# A minibinder for a bacterial nucleotidyltransferase family protein

A histidine stands out from an exposed strand of the target, a bacterial nucleotidyltransferase family protein, with acidic residues along the same stretch and helices on either side. A 65-residue minibinder lays its third strand alongside. All structures and binding effects described here are computed, and none is measured.

Target sequence: MDAMILAAGLGTRLRPITQSLPKALVEVGGVPMLKLVAQRLIAAGATRLIVNVHHHPQQIIDYIASNAGFGVETHVSDESGELLDTGGALLQARPLFTRDAPFILHNVDVVTDIDLGAMYRAHVASNALATLAVMRREASRYLMFDDDGTLCGFGNAATGLHREARTPVGQAEHLGFSGVHILDPQVFDLMMETGAFSIITMYMRLAANHRIAAYRVDESRWIDIGKPEQLEQARNEHRITPP

Starting binder: MRLTGRELRERIRRALREGRRVRVTFFRDGRVVHIAFYPPGVSKVSLKVVIRDPDEPYRVEIEIE

Co-folded model of the target and the binder:
Amino acid sequence: MDAMILAAGLGTRLRPITQSLPKALVEVGGVPMLKLVAQRLIAAGATRLIVNVHHHPQQIIDYIASNAGFGVETHVSDESGELLDTGGALLQARPLFTRDAPFILHNVDVVTDIDLGAMYRAHVASNALATLAVMRREASRYLMFDDDGTLCGFGNAATGLHREARTPVGQAEHLGFSGVHILDPQVFDLMMETGAFSIITMYMRLAANHRIAAYRVDESRWIDIGKPEQLEQARNEHRITPP
Amino acid sequence: MRLTGRELRERIRRALREGRRVRVTFFRDGRVVHIAFYPPGVSKVSLKVVIRDPDEPYRVEIEIE
């Protein structure tokens, strides 16, 4: 399948490290995050990688070259001219996808042991437009999933505001998003947004008439190394239980 | 150098058959828009470009290792 790694973030929370080094090349266990994520996607069956870049693009490009594209066909979508956010990045990269199977979208700054193969099979079996890996966790922004595991809303715990995308079946549960998605290629024909936008904006619009499914990963390891405390946690856990 | 898409693909395919690695860089208006990395042994080459204006010309650079 195709897989896209979202690597365009500025890494502002990791400064000063990220002033001279893109977040994608921050190391855990002596290995840059980009390589860790790429290797997991390839192990799950990815045969084409797409990596977007913005902050320090040449360093990421040179790293991919020095690794021979991680042994697969690898494409860089250069966003140096404009930050596009997650949805804009997907739209910009649309011509690079084969569109013959569901694809994986993965943040570069997530350390996780989510079984991507099992998640992919669950997506295919569910016939959902997209499947989002979600968990119980304390977060200011959350997704809302109903009793059928269907995306029905999005909210912000800090402001107390939320938006309904569809009427929930039963109760809505507030869940943290992992940054790991599986999308049906039909999504490319349903994109209406332009320029820079969050993929969550698109999901909220599409959820009115399409199933966007939860994949529960409450028991999976999940660490956002975009936060300094969690980066140190990931490095400590690597020393004890190497991936 | 200016090559047709067929000529470009054949040059890339020949290098890959020889066990070499290929990097293709696509430029639009003097800026990089897309880079493709092909490992040795890839038999199918797709020249897809992230282009905002299909009517404007772009430049391609090929690096063979």

Each mutant swaps binder residues in the working design, meaning the best design so far.

## The paired strands and their surroundings

What happens on swapping Arg23 to Leu, where the binder's second strand grazes target Gln58, Ile61 and Ala65?

Prediction: The swap is strongly deleterious, and no reliable bound structure emerges. The arginine's faint contacts do not explain so large an effect.

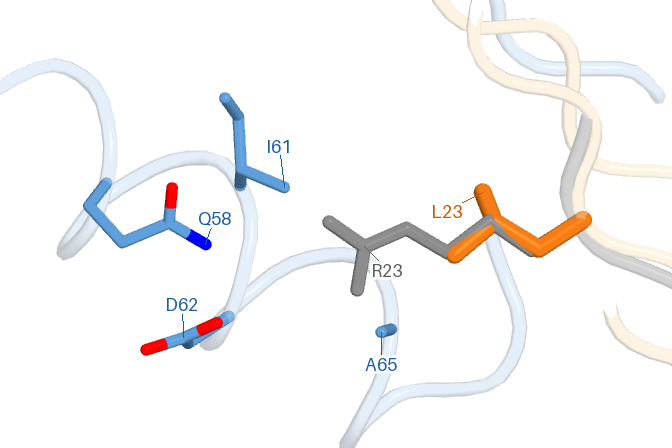
Arg23 to Leu near target Gln58, Ile61, Asp62 and Ala65, with the old side chain gray, the new one orange and target residues blue. These views use one predicted model apiece and draw its polar contacts as dashes; the text counts only contacts that most of the models share.

What about Tyr38 to Thr, replacing a third-strand ring that rests against target Glu73?

Prediction: This mutant comes out far behind and cannot be placed with confidence. Threonine may be too short to cover the same surface.

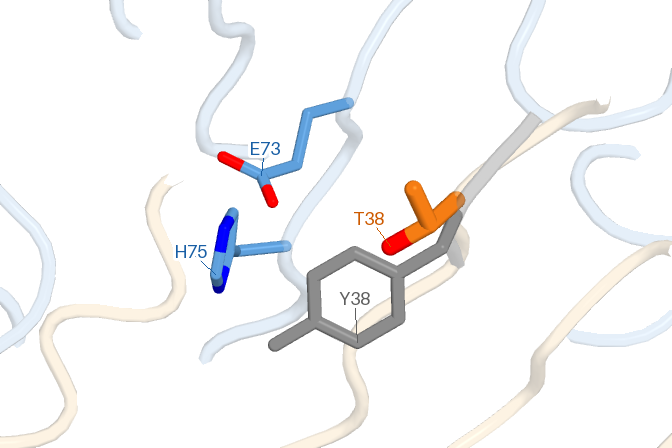
Tyr38 to Thr beside target Glu73 and His75.

Does Val33 to Leu matter, at a backbone hydrogen bond with target Asp78?

Prediction: The swap is neutral, and valine stays. Leucine keeps the bond, which involves only main-chain atoms and probably depends little on the side chain.

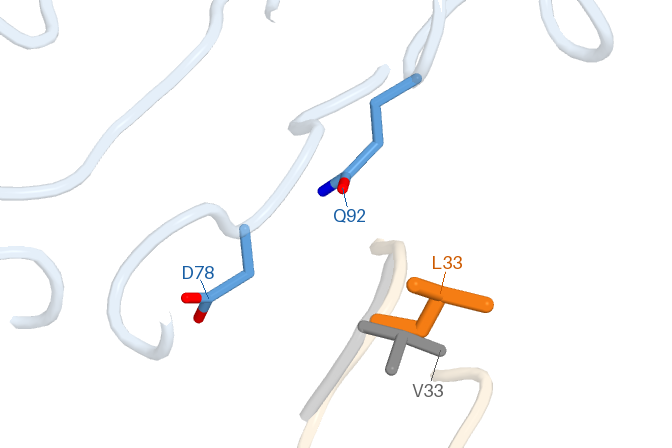
Val33 to Leu with target Asp78 and Gln92.

How does Phe37 to Glu fare, where the ring lies against target Ile64, Ala65 and Thr74 and the backbone pairs with Thr74?

Prediction: It is a far poorer predicted binder, with no dependable pose. A carboxylate is probably costly to bury on this largely nonpolar patch.

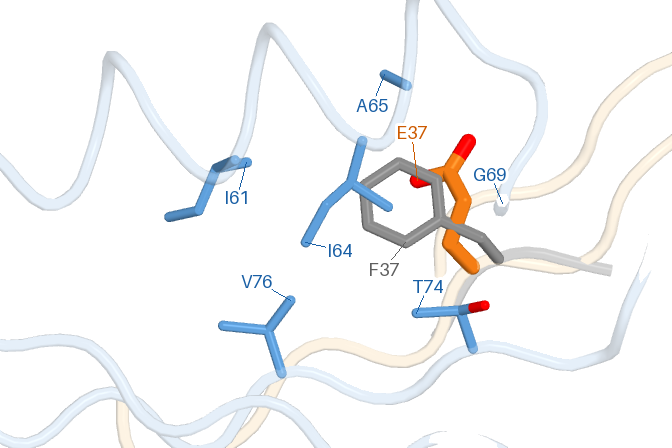
Phe37 to Glu among target Ile61, Ile64, Ala65, Thr74 and Val76.

## The binder's loop and the middle of the strand

What follows from Val49 to Ser with Ile51 to Pro, at loop positions lacking steady target contact?

Prediction: The pair is beneficial and enters the working design. Binder Ser49 and Ser46 now hydrogen-bond to target Arg48, and Ser49 also meets target Leu96, while binder Arg21 leaves target Ala68. Pro51 makes no lasting contact but may shape the loop, so neither swap can take sole credit.

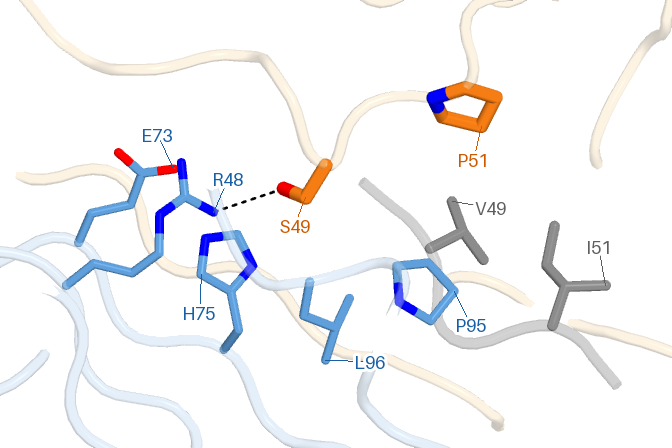
Val49 to Ser and Ile51 to Pro near target Arg48, Pro95 and Leu96, with the unswapped binder overlaid on the mutant's pose.

What does Ile35 to Val do, where the side chain touches target Ile61 and the backbone pairs with target Val76?

Prediction: The mutant is superior by the score and is carried forward. Both contacts persist, and binder Arg21 returns to target Ala68. Valine, still branched and suited to a strand, may fit more easily with one carbon fewer.

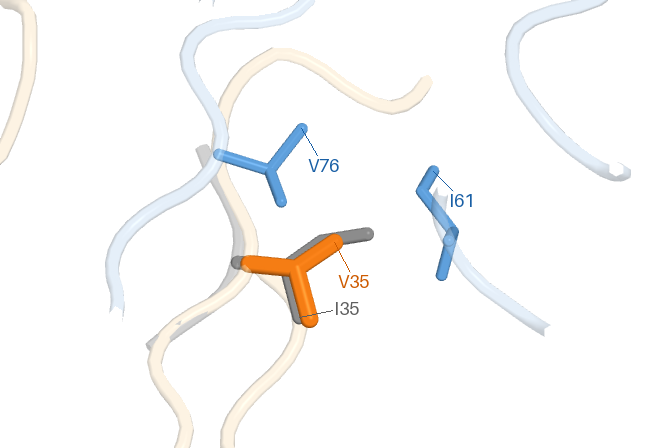
Ile35 to Val beside target Ile61 and Val76.

What if Arg2 to Glu, with no steady target contact, accompanies His34 to Tyr, whose histidine hydrogen-bonds to target His75 and leans on it and Leu96?

Prediction: The combination is neutral and is not kept. Tyr34 trades target His75 for contact with Ser77 and a hydrogen bond to the Gln92 backbone, retaining Leu96. Binder Ala36 now meets target His75, so gains may balance losses.

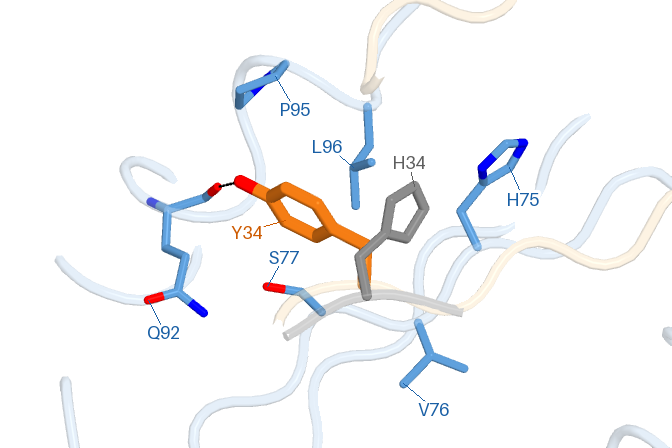
His34 to Tyr among target His75, Ser77, Gln92 and Leu96.

And Ala36 to Lys, where alanine only brushes target Thr74 and His75?

Prediction: The mutant comes out level, so alanine remains. Lysine reaches target His75 and Leu96, while binder His34 shifts from target His75 to Ser77, Pro95 and the Gln92 backbone. Binder Val35 loses target Ile61. The contacts seem rearranged without net gain.

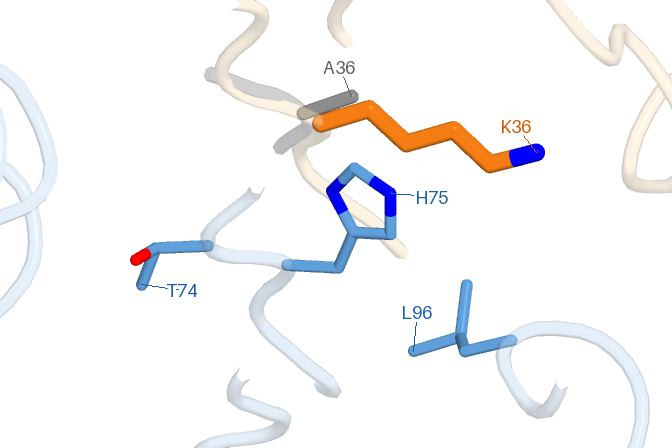
Ala36 to Lys with target Thr74, His75 and Leu96.

## The strand ends and flanking loops

What comes of Val32 to Ile, against target Asp78, together with Arg52 to Met, which has no regular target partner?

Prediction: The pair is deleterious and is dropped. Ile32 still touches target Asp78 and Met52 finds no partner, so the contacts reveal neither the cause nor the swap responsible.

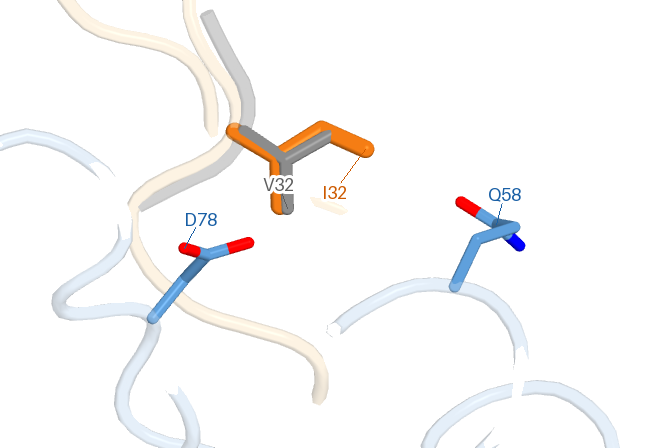
Val32 to Ile near target Gln58 and Asp78.

How does Arg2 to Glu, outside the contact area, fare with Val42 to Pro, where a loop skims target Glu73?

Prediction: This mutant comes out ahead, and both swaps are kept. Neither new residue steadily touches the target. A stiffer loop or altered charge could contribute, but neither swap is tested alone.

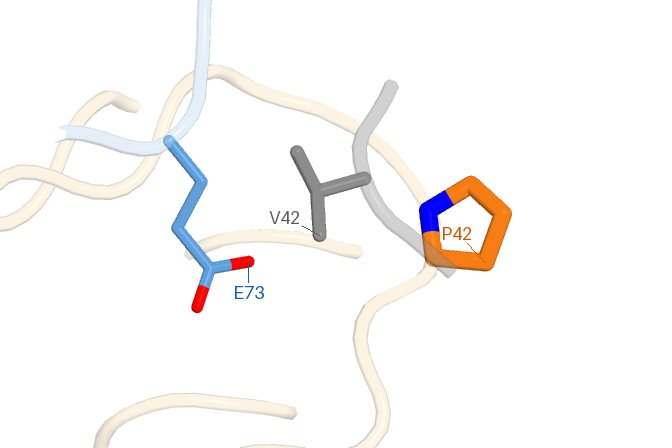
Val42 to Pro near target Glu73.

What if Val33 to Leu, at the backbone bond to target Asp78, joins Tyr38 to Ser, whose ring now touches target Glu73 and His75?

Prediction: The mutant is far inferior by the score, and its placement is uncertain. Since Leu33 alone is neutral in the starting design, losing the tyrosine is the likelier cause.

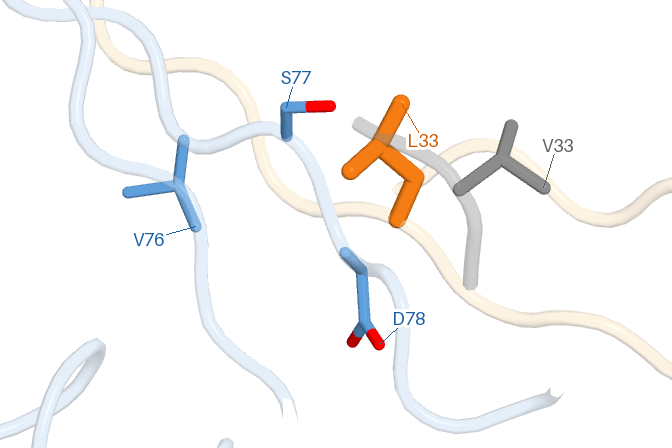
Val33 to Leu near target Val76, Ser77 and Asp78, with the mutant overlaid on the earlier design's pose.

What is the effect of Arg21 to Trp, in a loop resting on target Ala68?

Prediction: The swap is strongly deleterious. Tryptophan spreads over target Ala68, Gly69 and Gly71, and binder Ser49 picks up target Leu96, but binder Tyr38 loses target His75. The bulky ring may nudge the binder into a less favorable seat despite touching more.

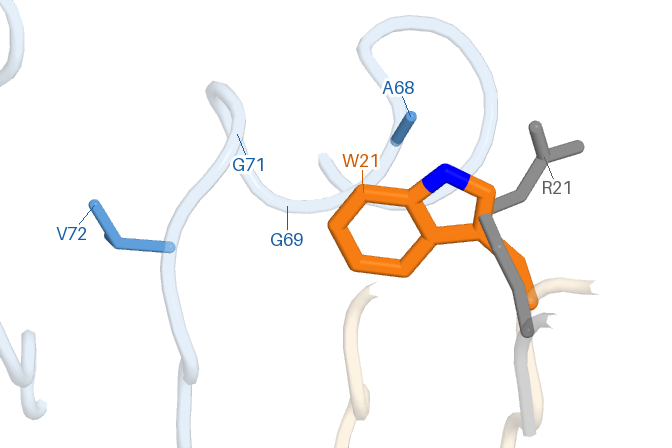
Arg21 to Trp beside target Ala68, Gly69, Gly71 and Val72.

How about Tyr38 to Trp, enlarging the ring that lies on target Glu73 and His75?

Prediction: It is a poorer predicted binder. Tryptophan keeps target Glu73 but loses His75. The setback is milder than with threonine or serine, suggesting that a ring helps here and tyrosine's fits better.

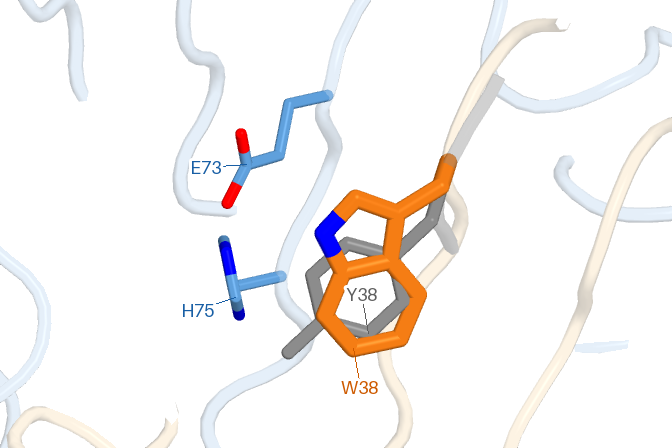
Tyr38 to Trp with target Glu73 and His75.

Does Ser43 to Thr change anything, at a loop position in glancing contact with target Glu73?

Prediction: The swap is neutral and is not adopted. The contact stays faint, so the added methyl group probably has little to engage.

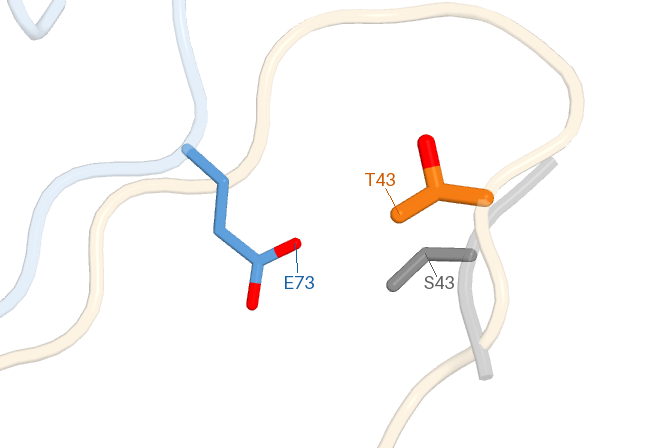
Ser43 to Thr near target Glu73.

## The central patch and the binder's second strand

What happens with Phe37 to Tyr, against target Ile64, Ala65 and Thr74, plus Pro51 to Val, just within reach of target Pro95?

Prediction: The mutant comes out far behind. Tyr37 keeps the old contacts and adds a hydrogen bond to the backbone of target Ile61, while Val51 has no steady partner. Binder Ser49 gains target Leu96, and binder Tyr38 loses target His75. A crowded hydroxyl or a loosened loop could be responsible.

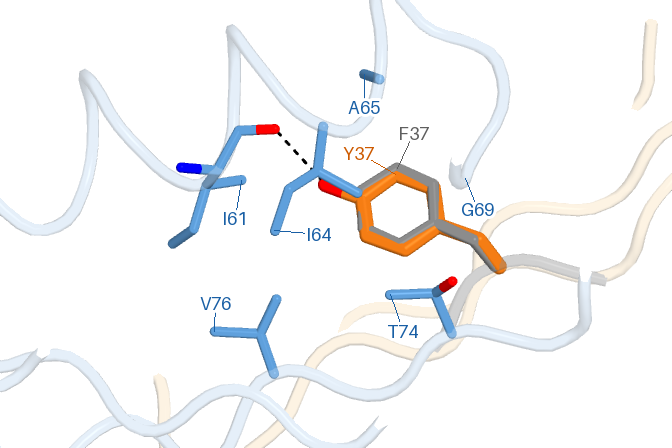
Phe37 to Tyr among target Ile61, Ile64, Ala65 and Thr74.

What does Ala36 to Tyr do, where the small side chain lightly meets target Thr74 and His75?

Prediction: It is strongly deleterious, leaving no convincing complex. Flexible lysine is tolerated here, so the difficulty may be accommodating a broad, rigid ring.

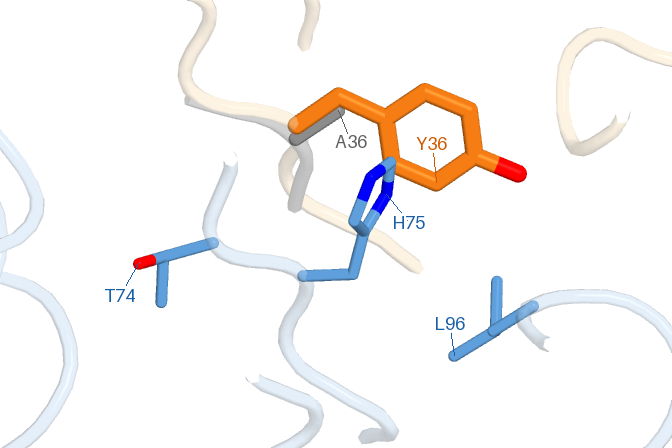
Ala36 to Tyr with target Thr74, His75 and Leu96.

What about Phe37 to His, on target Ile64, Ala65 and Thr74, combined with Pro39 to Asp, on target Val72 and Glu73?

Prediction: This is a far poorer predicted binder, without a trustworthy pose. Histidine may be too polar for the patch, and aspartate may repel target Glu73, but their effects cannot be separated.

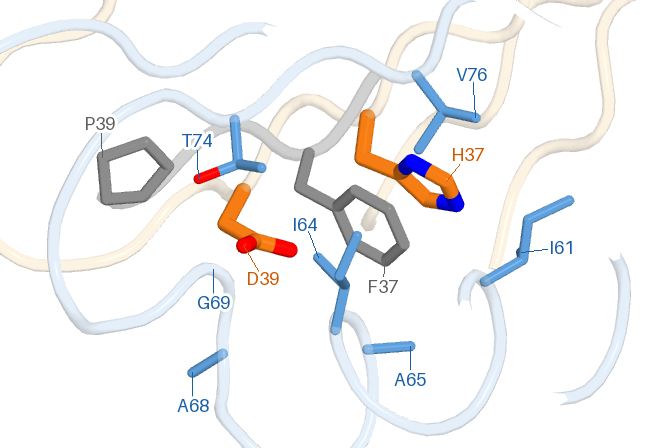
Phe37 to His and Pro39 to Asp near target Ile64, Ala65, Ala68 and Thr74.

How does Arg28 to Glu fare, at a second-strand position with no sustained target contact?

Prediction: The swap is beneficial and is kept. Glu28 has no steady partner either, so direct contacts do not explain the gain. A changed charge balance within the binder is one possibility.

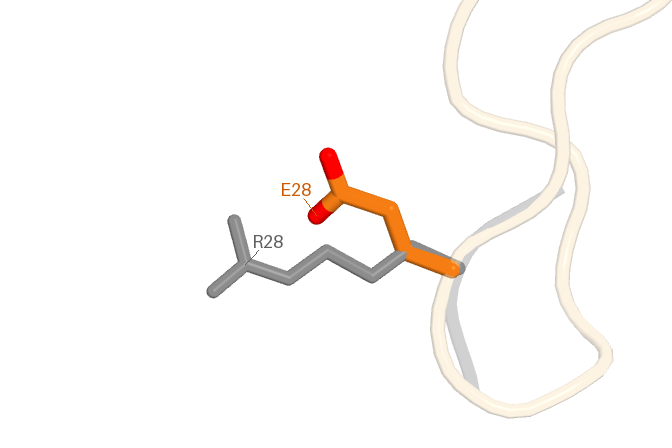
Arg28 to Glu, with no target residue near enough to draw.

## The whole interface

The best design carries Arg2 to Glu, Arg28 to Glu, Ile35 to Val, Val42 to Pro, Val49 to Ser and Ile51 to Pro. It comes out far ahead of the start in the prediction, with a confidently modelled interface.

Final binder: MELTGRELRERIRRALREGRRVRVTFFEDGRVVHVAFYPPGPSKVSLKSVPRDPDEPYRVEIEIE

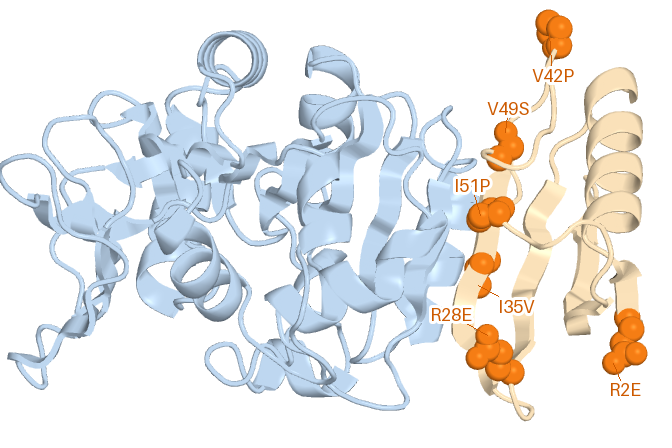
The final complex, with the target pale blue, the binder pale orange and side chains that differ from the start as orange spheres.

The predictions favor a binder strand whose residues 33, 35 and 37 pair with the backbone of target Asp78, Val76 and Thr74. Along it, they favor a compact valine at 35 against target Ile61, a nonpolar phenylalanine at 37 against target Ile64 and Ala65, and a tyrosine at 38 across target Glu73 and His75. Binder His34 hydrogen-bonds to target His75, though other contacts appear able to substitute.

The loops complete the modelled interface. Binder Arg21 meets target Ala68, and binder Pro39 covers target Gly71 through Glu73. In the final model, binder Lys48 forms a salt bridge with target Asp100 and bonds through its backbone to target Arg48, while binder Pro51 rests on target Pro95 and Leu96. Serine at 49 with proline at 51 is favored as a pair, as is glutamate at 2 with proline at 42, and glutamate at 28 is favored on its own.

The predictions argue against small side chains or tryptophan at binder position 38, a charge and possibly polar rings at 37, bulky rings at 21 or 36, and leucine in place of Arg23.